# Mutating a nanobody against a DUF2247 protein

The target was a DUF2247 domain-containing protein from Bacillota.

Target sequence: MDSLIFELKYDFVSKRVQLTWKDILYAINRKLLPSDSAIEHATVKVSQGEEYNQTLLDLASLYKGESVQPYLDELARLDSGQDDTILNEKWLYLVLDWVFENKDNYADPLGIVEQIYADFDYPEVIASFVRYMPSDEPPLGTLELNEARLYEKWKDYLDIQRKRFSDTNFS

Starting nanobody (VHH): QVQLQESGGGLVQPGGSLRLSCAASGSTSSINLRGWYRQAPGKQRELVAAILSDGRTIYADSVKGRFTISRDNAKNTVYLQMNSLKPEDTAVYYCTALLKDSAQFYWGQGTQVTVSS

In silico complex, binder last:
């Protein structure tokens, strides 16, 4: 399973990180955001009133379901505001934060972490809370306690990444 | 909450001119952008011209030098002066207004412009 079946909401991601057009393109291509999130982001940029251009206004004007790809490709191509090397790390954080905040909606949130681990090419930074990975810590005596420790490590990761990406959220 | 009414469309020969008007009514104090889009049969809607509340203007490359957007704030009306019209300008022209805080587009009903010999 190389495609995620859940989609993050635009307002969830936009409150946590500064989104670039490369972010939007990356997320839509990976099916992490619905394509109408491009229209939403364009309307936010227009409401901020800074750099209007025809491509941005055309994108912002689209009805839901219209093709966003030509406008998004152009805007992402011209975007100079983001280092491509952090896209994978940013979206790993966003997906893990989404699952954590909505964990009551999943039968097995730690199993979703395992899927995310594989989908993002086994990132070492989250390995310590992937349930099937070996631990260098002693067992805590019950399944419930060992799982609670995994959730605490997951939360700790999110706290670190939240600070990291909030500090870069200003332009 | 914003109502837009276009007028001034019609049939014109190539090389001719038309002037479109768009009157706005309702809750107009928060409008950040007024403009014109057009849609030809089988094509996506495209921006023609826009004017922002601060006076900046934006034109599609295909109309630069031929079309001029202007406004009369006292009448809540924007105008599109279309000169040197070409058959490829044939479309339904929609006036639009964009509210600042919500970024919501409002649209008129459209007016047909037909350029043919």
């Amino acid at each position: 399973m190389d495609s995620l079946i859940f989609e993050l909401k635009y307002d969830f991601v936009s409150k946590r990180v500064q989104l670039t057009w490369k972010d939007i393109l990356y997320a839509i291509n990976r099916k992490l955001l619905p394509s109408d999130s491009a229209i939403e982001h364009a309307t936010v940029k227009v409401s901020q009133g800074e750099e209007y251009n025809q491509t941005l206004l055309d994108l912002a004007s689209l009805y839901k379901g219209e093709s966003v790809q030509p406008y998004l490709d152009e805007l992402a191509r011209l975007d100079s505001g983001q280092d491509d090397t952090i896209l994978n790390e940013k979206w790993l954080y966003l997906v893990l934060d989404w699952v954590f905040e909505n964990k009551d909606n999943y039968a097995d949130p730690l199993g979703i972490v395992e899927q995310i681990y594989a989908d993002f090419d086994y990132p070492e930074v989250i390995a310590s809370f992937v349930r099937y990975m070996p631990s260098d810590e002693p067992p805590l005596g019950t399944l419930e306690l060992n799982e609670a420790r995994l959730y605490e490590k997951w939360k700790d990761y999110l706290d670190i990444q939240r600070k990291r990406f909030s500090d870069t959220n200003f332009s | 909450q914003v109502q837009l009414q276009e007028s001034g469309g019609g049939l014109v020969q190539p090389g001719g001119s038309l002037r479109l008007s768009c009157a706005a009514s309702g809750s107009t104090s928060s409008i950040n952008l007024r403009g014109w889009y057009r849609q030809a049969p089988g094509k996506q809607r495209e921006l023609v011209a826009a004017i922002l509340s601060d006076g900046r203007t934006i034109y599609a490359d295909s109309v630069k030098g031929r079309f001029t957007i202007s406004r009369d704030n006292a009448k809540n009306t924007v105008y599109l002066q279309m000169n040197s019209l070409k058959p490829e300008d044939t479309a339904v022209y929609y006036c639009t207004a964009l509210l600042k805080d919500s970024a919501q587009f409002y649209w008129g009903q459209g007016t047909q412009v037909t350029v043919s010999s």

The site ran from a target helix bearing Thr43, Val46 and Ser47, through a loop containing Tyr52, to a second helix bearing Leu57, Ala60 and Ser61. The nanobody's CDR1 and CDR2 gathered around Tyr52, its CDR3 touched both helices, and its framework lay along the second. Residues are numbered sequentially along each chain, not by an antibody scheme.

All structures and binding outcomes here were computed predictions, and nothing was measured experimentally. Each trial was made from, and compared with, the best design so far, called the reference.

## CDR3 and CDR2: the helices and the loop between them

Trial 1, F105L, gave a far poorer predicted binder than the starting design. In CDR3, Phe105 had rested against target Ala60 and Ser61, whose small side chains leave room for a flat ring close to the helix. The leucine variant could not be placed confidently, so its contacts were unknown, but a smaller, branched side chain probably covered this patch less well.

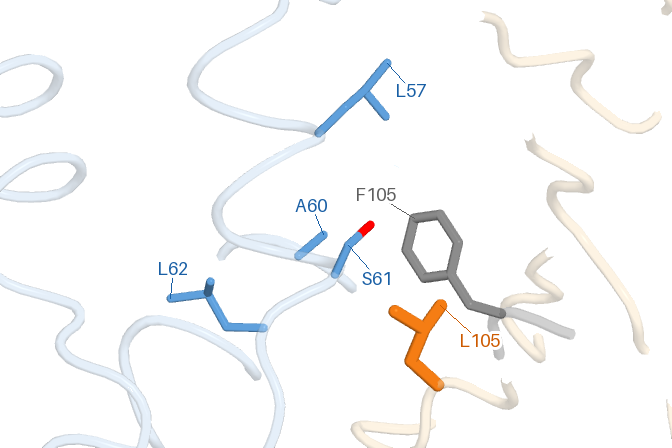
F105L beside target Leu57, Ala60, Ser61 and Leu62, with the old side chain gray, the new one orange and target residues blue. Only one of the repeated predictions is pictured each time, with dashes for its possible hydrogen bonds; only those that persist from model to model count as bonds in the text.

In trial 2, D101N lowered predicted affinity. Asp101 in CDR3 had made no consistent contact with the target, yet exchanging its carboxylate for a neutral amide left the binding geometry uncertain. The contacts did not explain the loss.

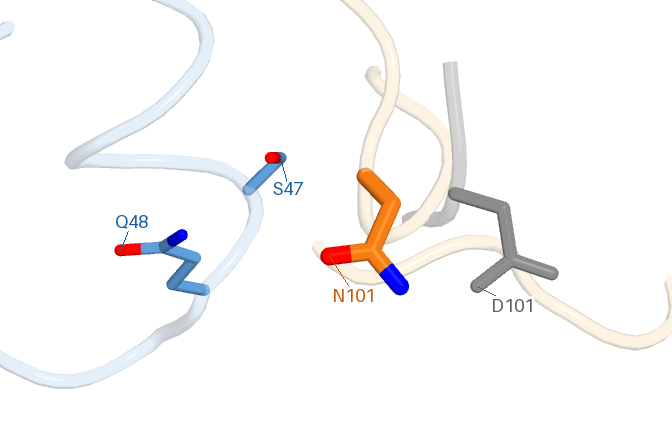
D101N, shown with target Ser47 and Gln48.

Trial 3 made F105Y, which was inferior by the score. Tyrosine retained the ring that had covered target Ala60 and Ser61, but no reliable complex emerged. The loss was milder than with leucine, suggesting that the ring mattered and that the added hydroxyl was awkward to fit or bury.

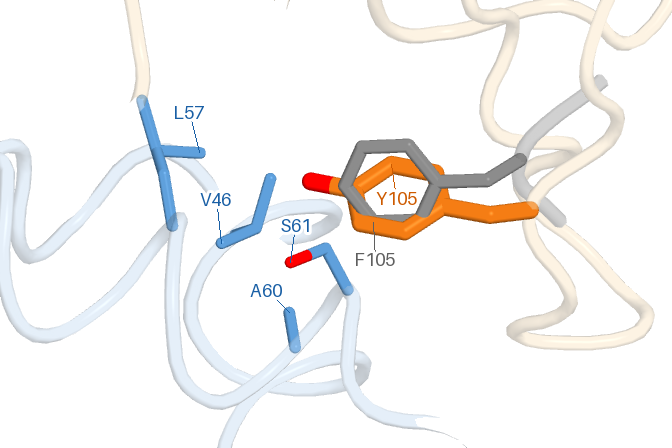
F105Y near target Val46, Leu57, Ala60 and Ser61.

L52F, in trial 4, was predicted to diminish binding sharply. Leu52 in CDR2 had leaned on target Tyr52, and with phenylalanine there the nanobody had no well-defined placement. Two aromatic rings can pack favorably, but binder Leu33 and Ile58 already shared this tyrosine, and there may have been no room for a bulkier neighbor.

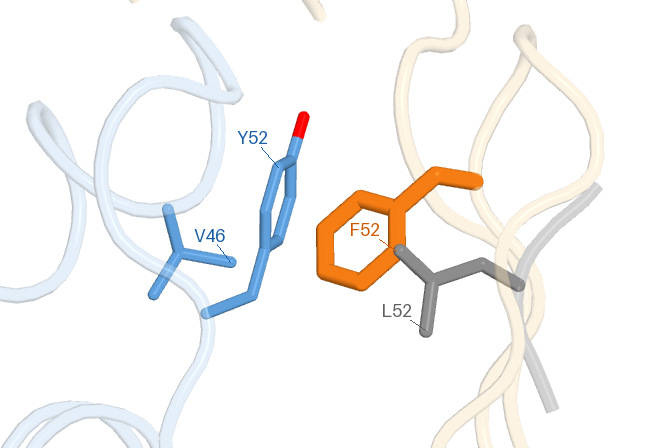
The binder's L52F with target Val46 and Tyr52.

With F105M in trial 5, predicted affinity was much lower. The ring contact with target Ala60 and Ser61 gave way to a complex too uncertain to interpret. Methionine is hydrophobic but flexible and has no flat face, so hydrophobicity alone seemed insufficient here.

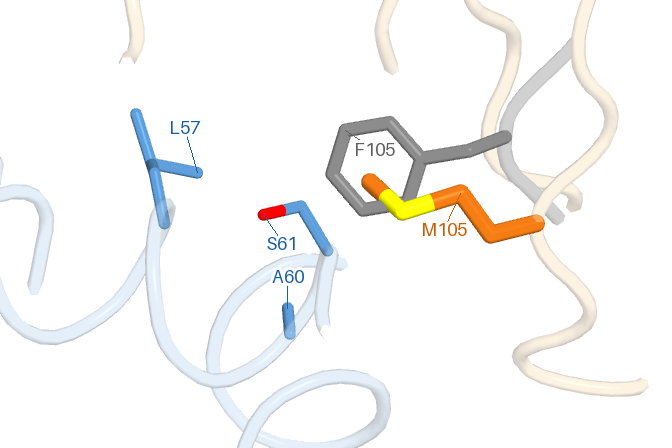
F105M alongside target Leu57, Ala60 and Ser61.

Trial 6 introduced I58K and was far inferior by the score. Ile58 in CDR2 had supplied a nonpolar surface for target Tyr52, while the lysine's contacts could not be established. Bringing a charged amine into this cluster probably carried a cost in lost hydration.

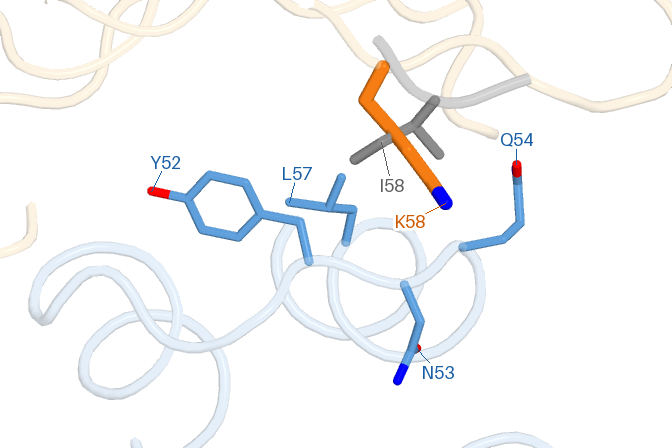
I58K with target Tyr52, Asn53, Gln54 and Leu57.

Trial 7 combined L52T and F105Y, yielding a much poorer predicted binder. The mutations altered the contact with target Tyr52 and that with Ala60 and Ser61 together, and no dependable arrangement was found. The pair fared worse than F105Y alone, but threonine had not been tested by itself, so its own effect was unclear.

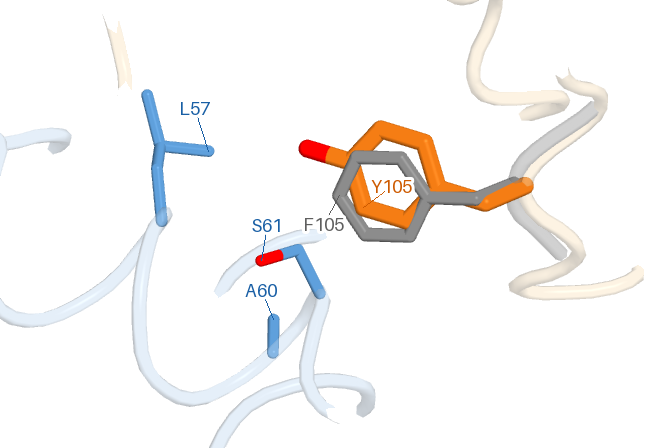
F105Y from trial 7, laid onto the reference pose, with target Leu57, Ala60 and Ser61.

In trial 8, L52F with Y59S was predicted to diminish binding greatly. Binder Leu52 had packed against target Tyr52, whereas Tyr59, also in CDR2, had only grazed target Gln54. The variant's position was unresolved. Since L52F alone had caused a large loss, little could be learned about Y59S.

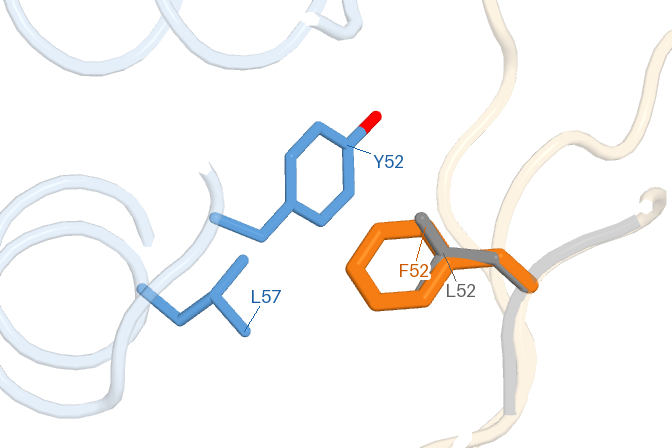
L52F from trial 8, overlaid on the reference pose, with target Tyr52 and Leu57.

## Across the three CDRs

Trial 9, N32S, had lower predicted affinity than the reference, which was still the starting design. Asn32 in CDR1 had formed a hydrogen bond to target Tyr52. Serine can also form hydrogen bonds, but it is shorter and may not have reached, although the modelled complex was too doubtful to confirm this.

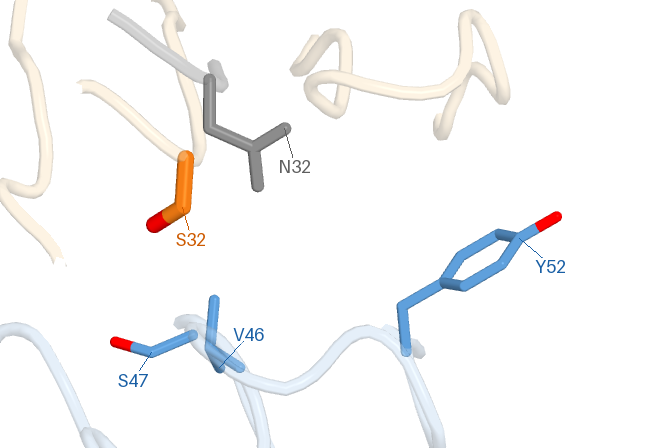
N32S near target Val46, Ser47 and Tyr52.

Trial 10 paired Y59T with D101E and left predicted affinity about level, so neither was carried forward. Binder Thr59 lacked the tyrosine's faint contact with target Gln54, while the longer Glu101 just brushed target Ser47. Both positions lay at the rim of the interface. Glutamate preserved the negative charge that asparagine had removed, which may have mattered, though no charged partner was evident.

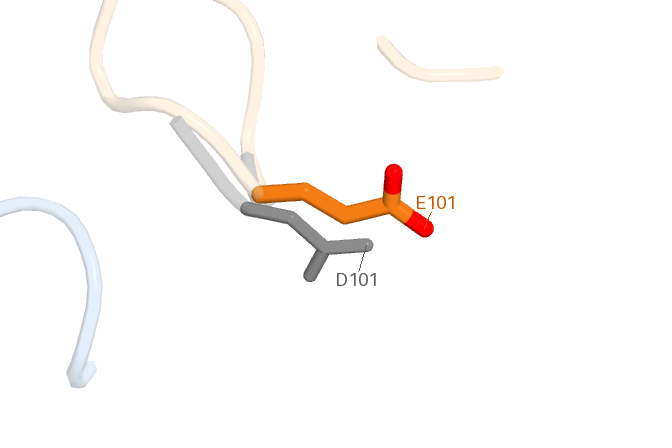
D101E, with no target residue close enough to be drawn.

I58Q and F105L together, in trial 11, were far inferior by the score. They replaced the isoleucine against target Tyr52 and the ring against target Ala60 and Ser61, and the new contacts could not be read reliably. A polar glutamine may have suited the tyrosine poorly, but F105L alone was enough for a loss of this size.

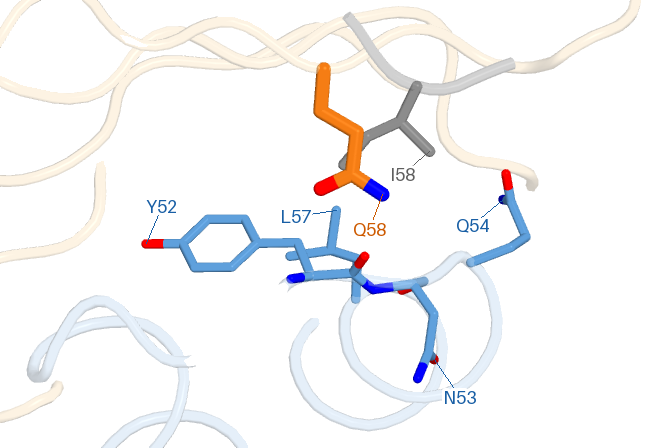
I58Q beside target Tyr52, Asn53, Gln54 and Leu57.

Trial 12 made F105S, and predicted affinity was far lower. The variant had no convincing placement, and serine offered little surface with which to cover target Ala60 and Ser61. Together with leucine, methionine and tyrosine, it pointed to a preference for a plain aromatic ring.

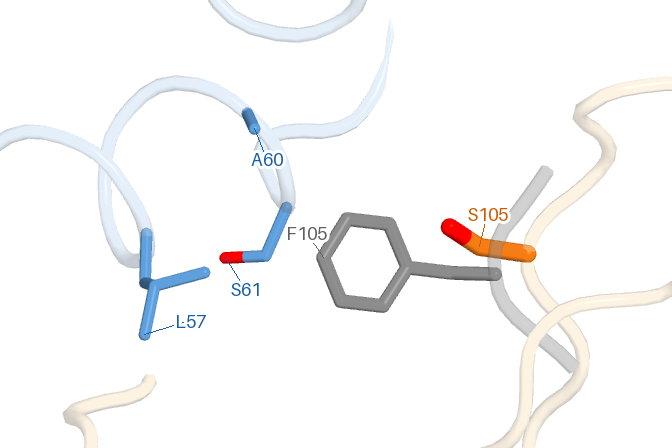
F105S, laid onto the reference pose, with target Leu57, Ala60 and Ser61.

In trial 13, K100R with A103S produced a poorer predicted binder. Within CDR3, Lys100 had lightly touched target Ser47, and Ala103 had sat against target Thr43 and Ser47. How the variant met the target was uncertain. Either the bulkier charged group or the new hydroxyl could have been responsible.

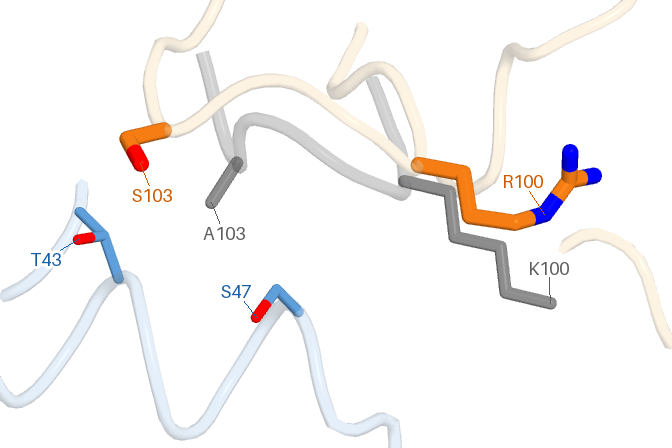
K100R and A103S, overlaid on the reference pose, with target Thr43 and Ser47.

## CDR1 and CDR2 around target Tyr52

Trial 14, N32Q, was predicted to boost binding and became the reference. Like the asparagine, binder Gln32 formed a hydrogen bond to target Tyr52, and it added one to the backbone of target Val46. Elsewhere, the backbone of framework Asp61 gained a hydrogen bond to target Gln54. The extra methylene probably let the amide bridge the target's helix and loop, a benefit of reach that also fitted the loss with serine.

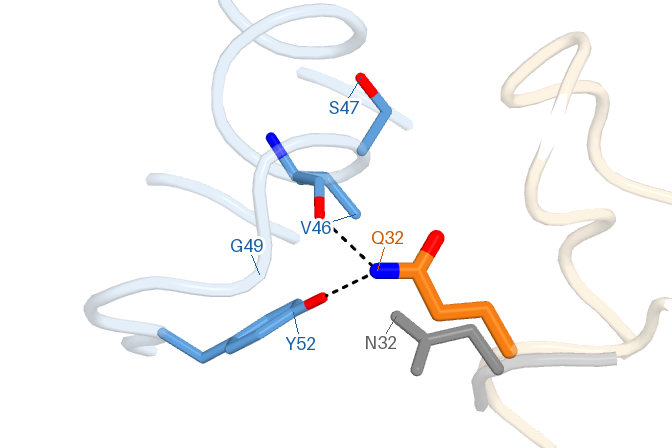
N32Q with target Val46, Ser47, Gly49 and Tyr52.

In trial 15, L52T was about equal by the score and was not retained. Binder Thr52 lay against target Tyr52 as leucine had, and framework Gln44 gained a hydrogen bond to target Tyr71 without an evident net benefit. With Gln32 present, a smaller side chain was acceptable here, consistent with bulk having been the problem for phenylalanine.

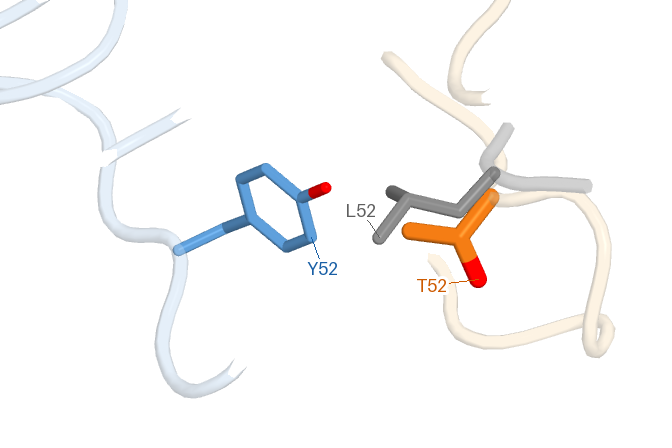
The binder's L52T beside target Tyr52.

Trial 16 made Q32I, which lowered predicted affinity. Isoleucine packed against target Ser47 but could not supply the hydrogen bonds to target Val46 and Tyr52. Binder Leu33 also lost its contact with Tyr52, and binder Asp61 its bond to target Gln54. The framework gained a hydrogen bond from Gln44 to target Tyr71 and a salt bridge from Arg45 to target Glu66, but these apparently did not make up for the missing amide.

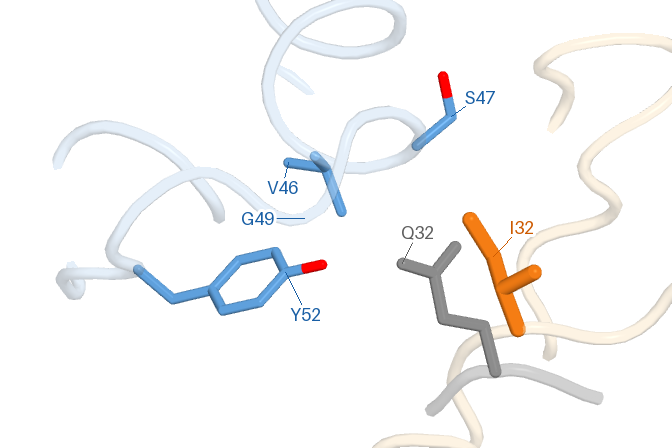
Q32I near target Val46, Ser47, Gly49 and Tyr52.

## The first target helix and its adjoining loop

L98F, in trial 17, gave a better predicted binder and joined N32Q in the reference. In CDR3, Leu98 had contacted target Val46, and Phe98 covered both Val46 and Ser47. The broader ring probably filled available space along the helix, burying more surface while keeping a nonpolar partner for the valine.

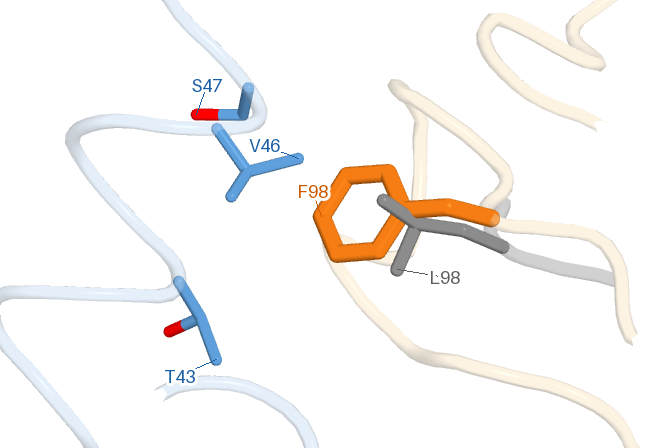
L98F alongside target Thr43, Val46 and Ser47.

Trial 18 combined L52T with A103L and was superior by the score, so both were kept. Binder Thr52 maintained the packing against target Tyr52. Ala103 had by then only skimmed target Thr43 and Ser47, and Leu103 added an equally light touch on target Val44. The earlier neutral result for L52T hinted that the leucine contributed, but neither mutation was tested alone on this reference, and such faint contacts did not explain the gain.

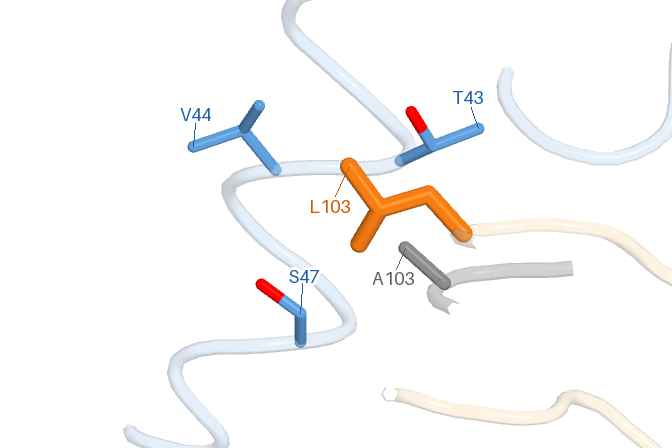
A103L with target Thr43, Val44 and Ser47.

## The whole interface

The best design came from trial 18 and carried N32Q, L52T, L98F and A103L. It was a far better predicted binder than the starting nanobody, and its interface was modelled with confidence.

Final nanobody: QVQLQESGGGLVQPGGSLRLSCAASGSTSSIQLRGWYRQAPGKQRELVAAITSDGRTIYADSVKGRFTISRDNAKNTVYLQMNSLKPEDTAVYYCTAFLKDSLQFYWGQGTQVTVSS

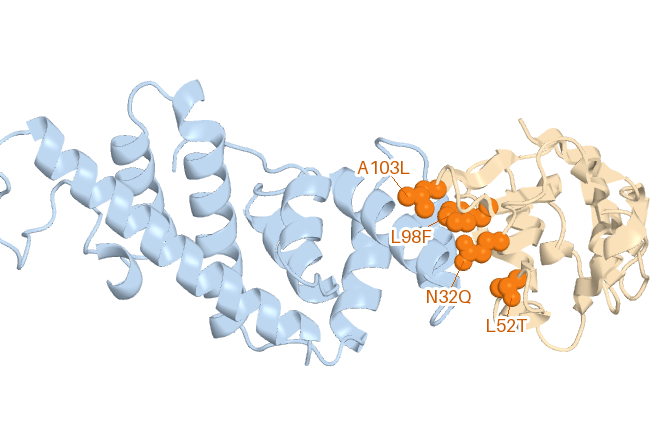
The whole final complex, with the target pale blue, the binder pale orange and side chains that differ from the start as orange spheres.

The predictions favored a binder that surrounded target Tyr52 and laid an aromatic ring on each flanking helix. At binder position 32 they preferred a long amide, with Gln32 finally hydrogen bonding to target Tyr52 and the backbones of Val46 and Ser47. Binder Leu33, Thr52, Arg56 and Ile58 packed around the tyrosine, with leucine or threonine acceptable at 52 and nonpolar isoleucine preferred at 58. Binder Phe98 covered target Thr43, Val46 and Ser47, and binder Phe105 covered target Ala60 and Ser61. Framework Tyr37, Gln44, Arg45, Leu47, Asp61 and Trp107 supported the interface but were never varied.

The predictions argued against a short or nonpolar side chain at binder position 32, a bulky ring at 52, a positive charge at 58 and, more tentatively, removing the negative charge at 101. Most consistently, they favored keeping phenylalanine at 105, where every replacement tried lowered predicted affinity.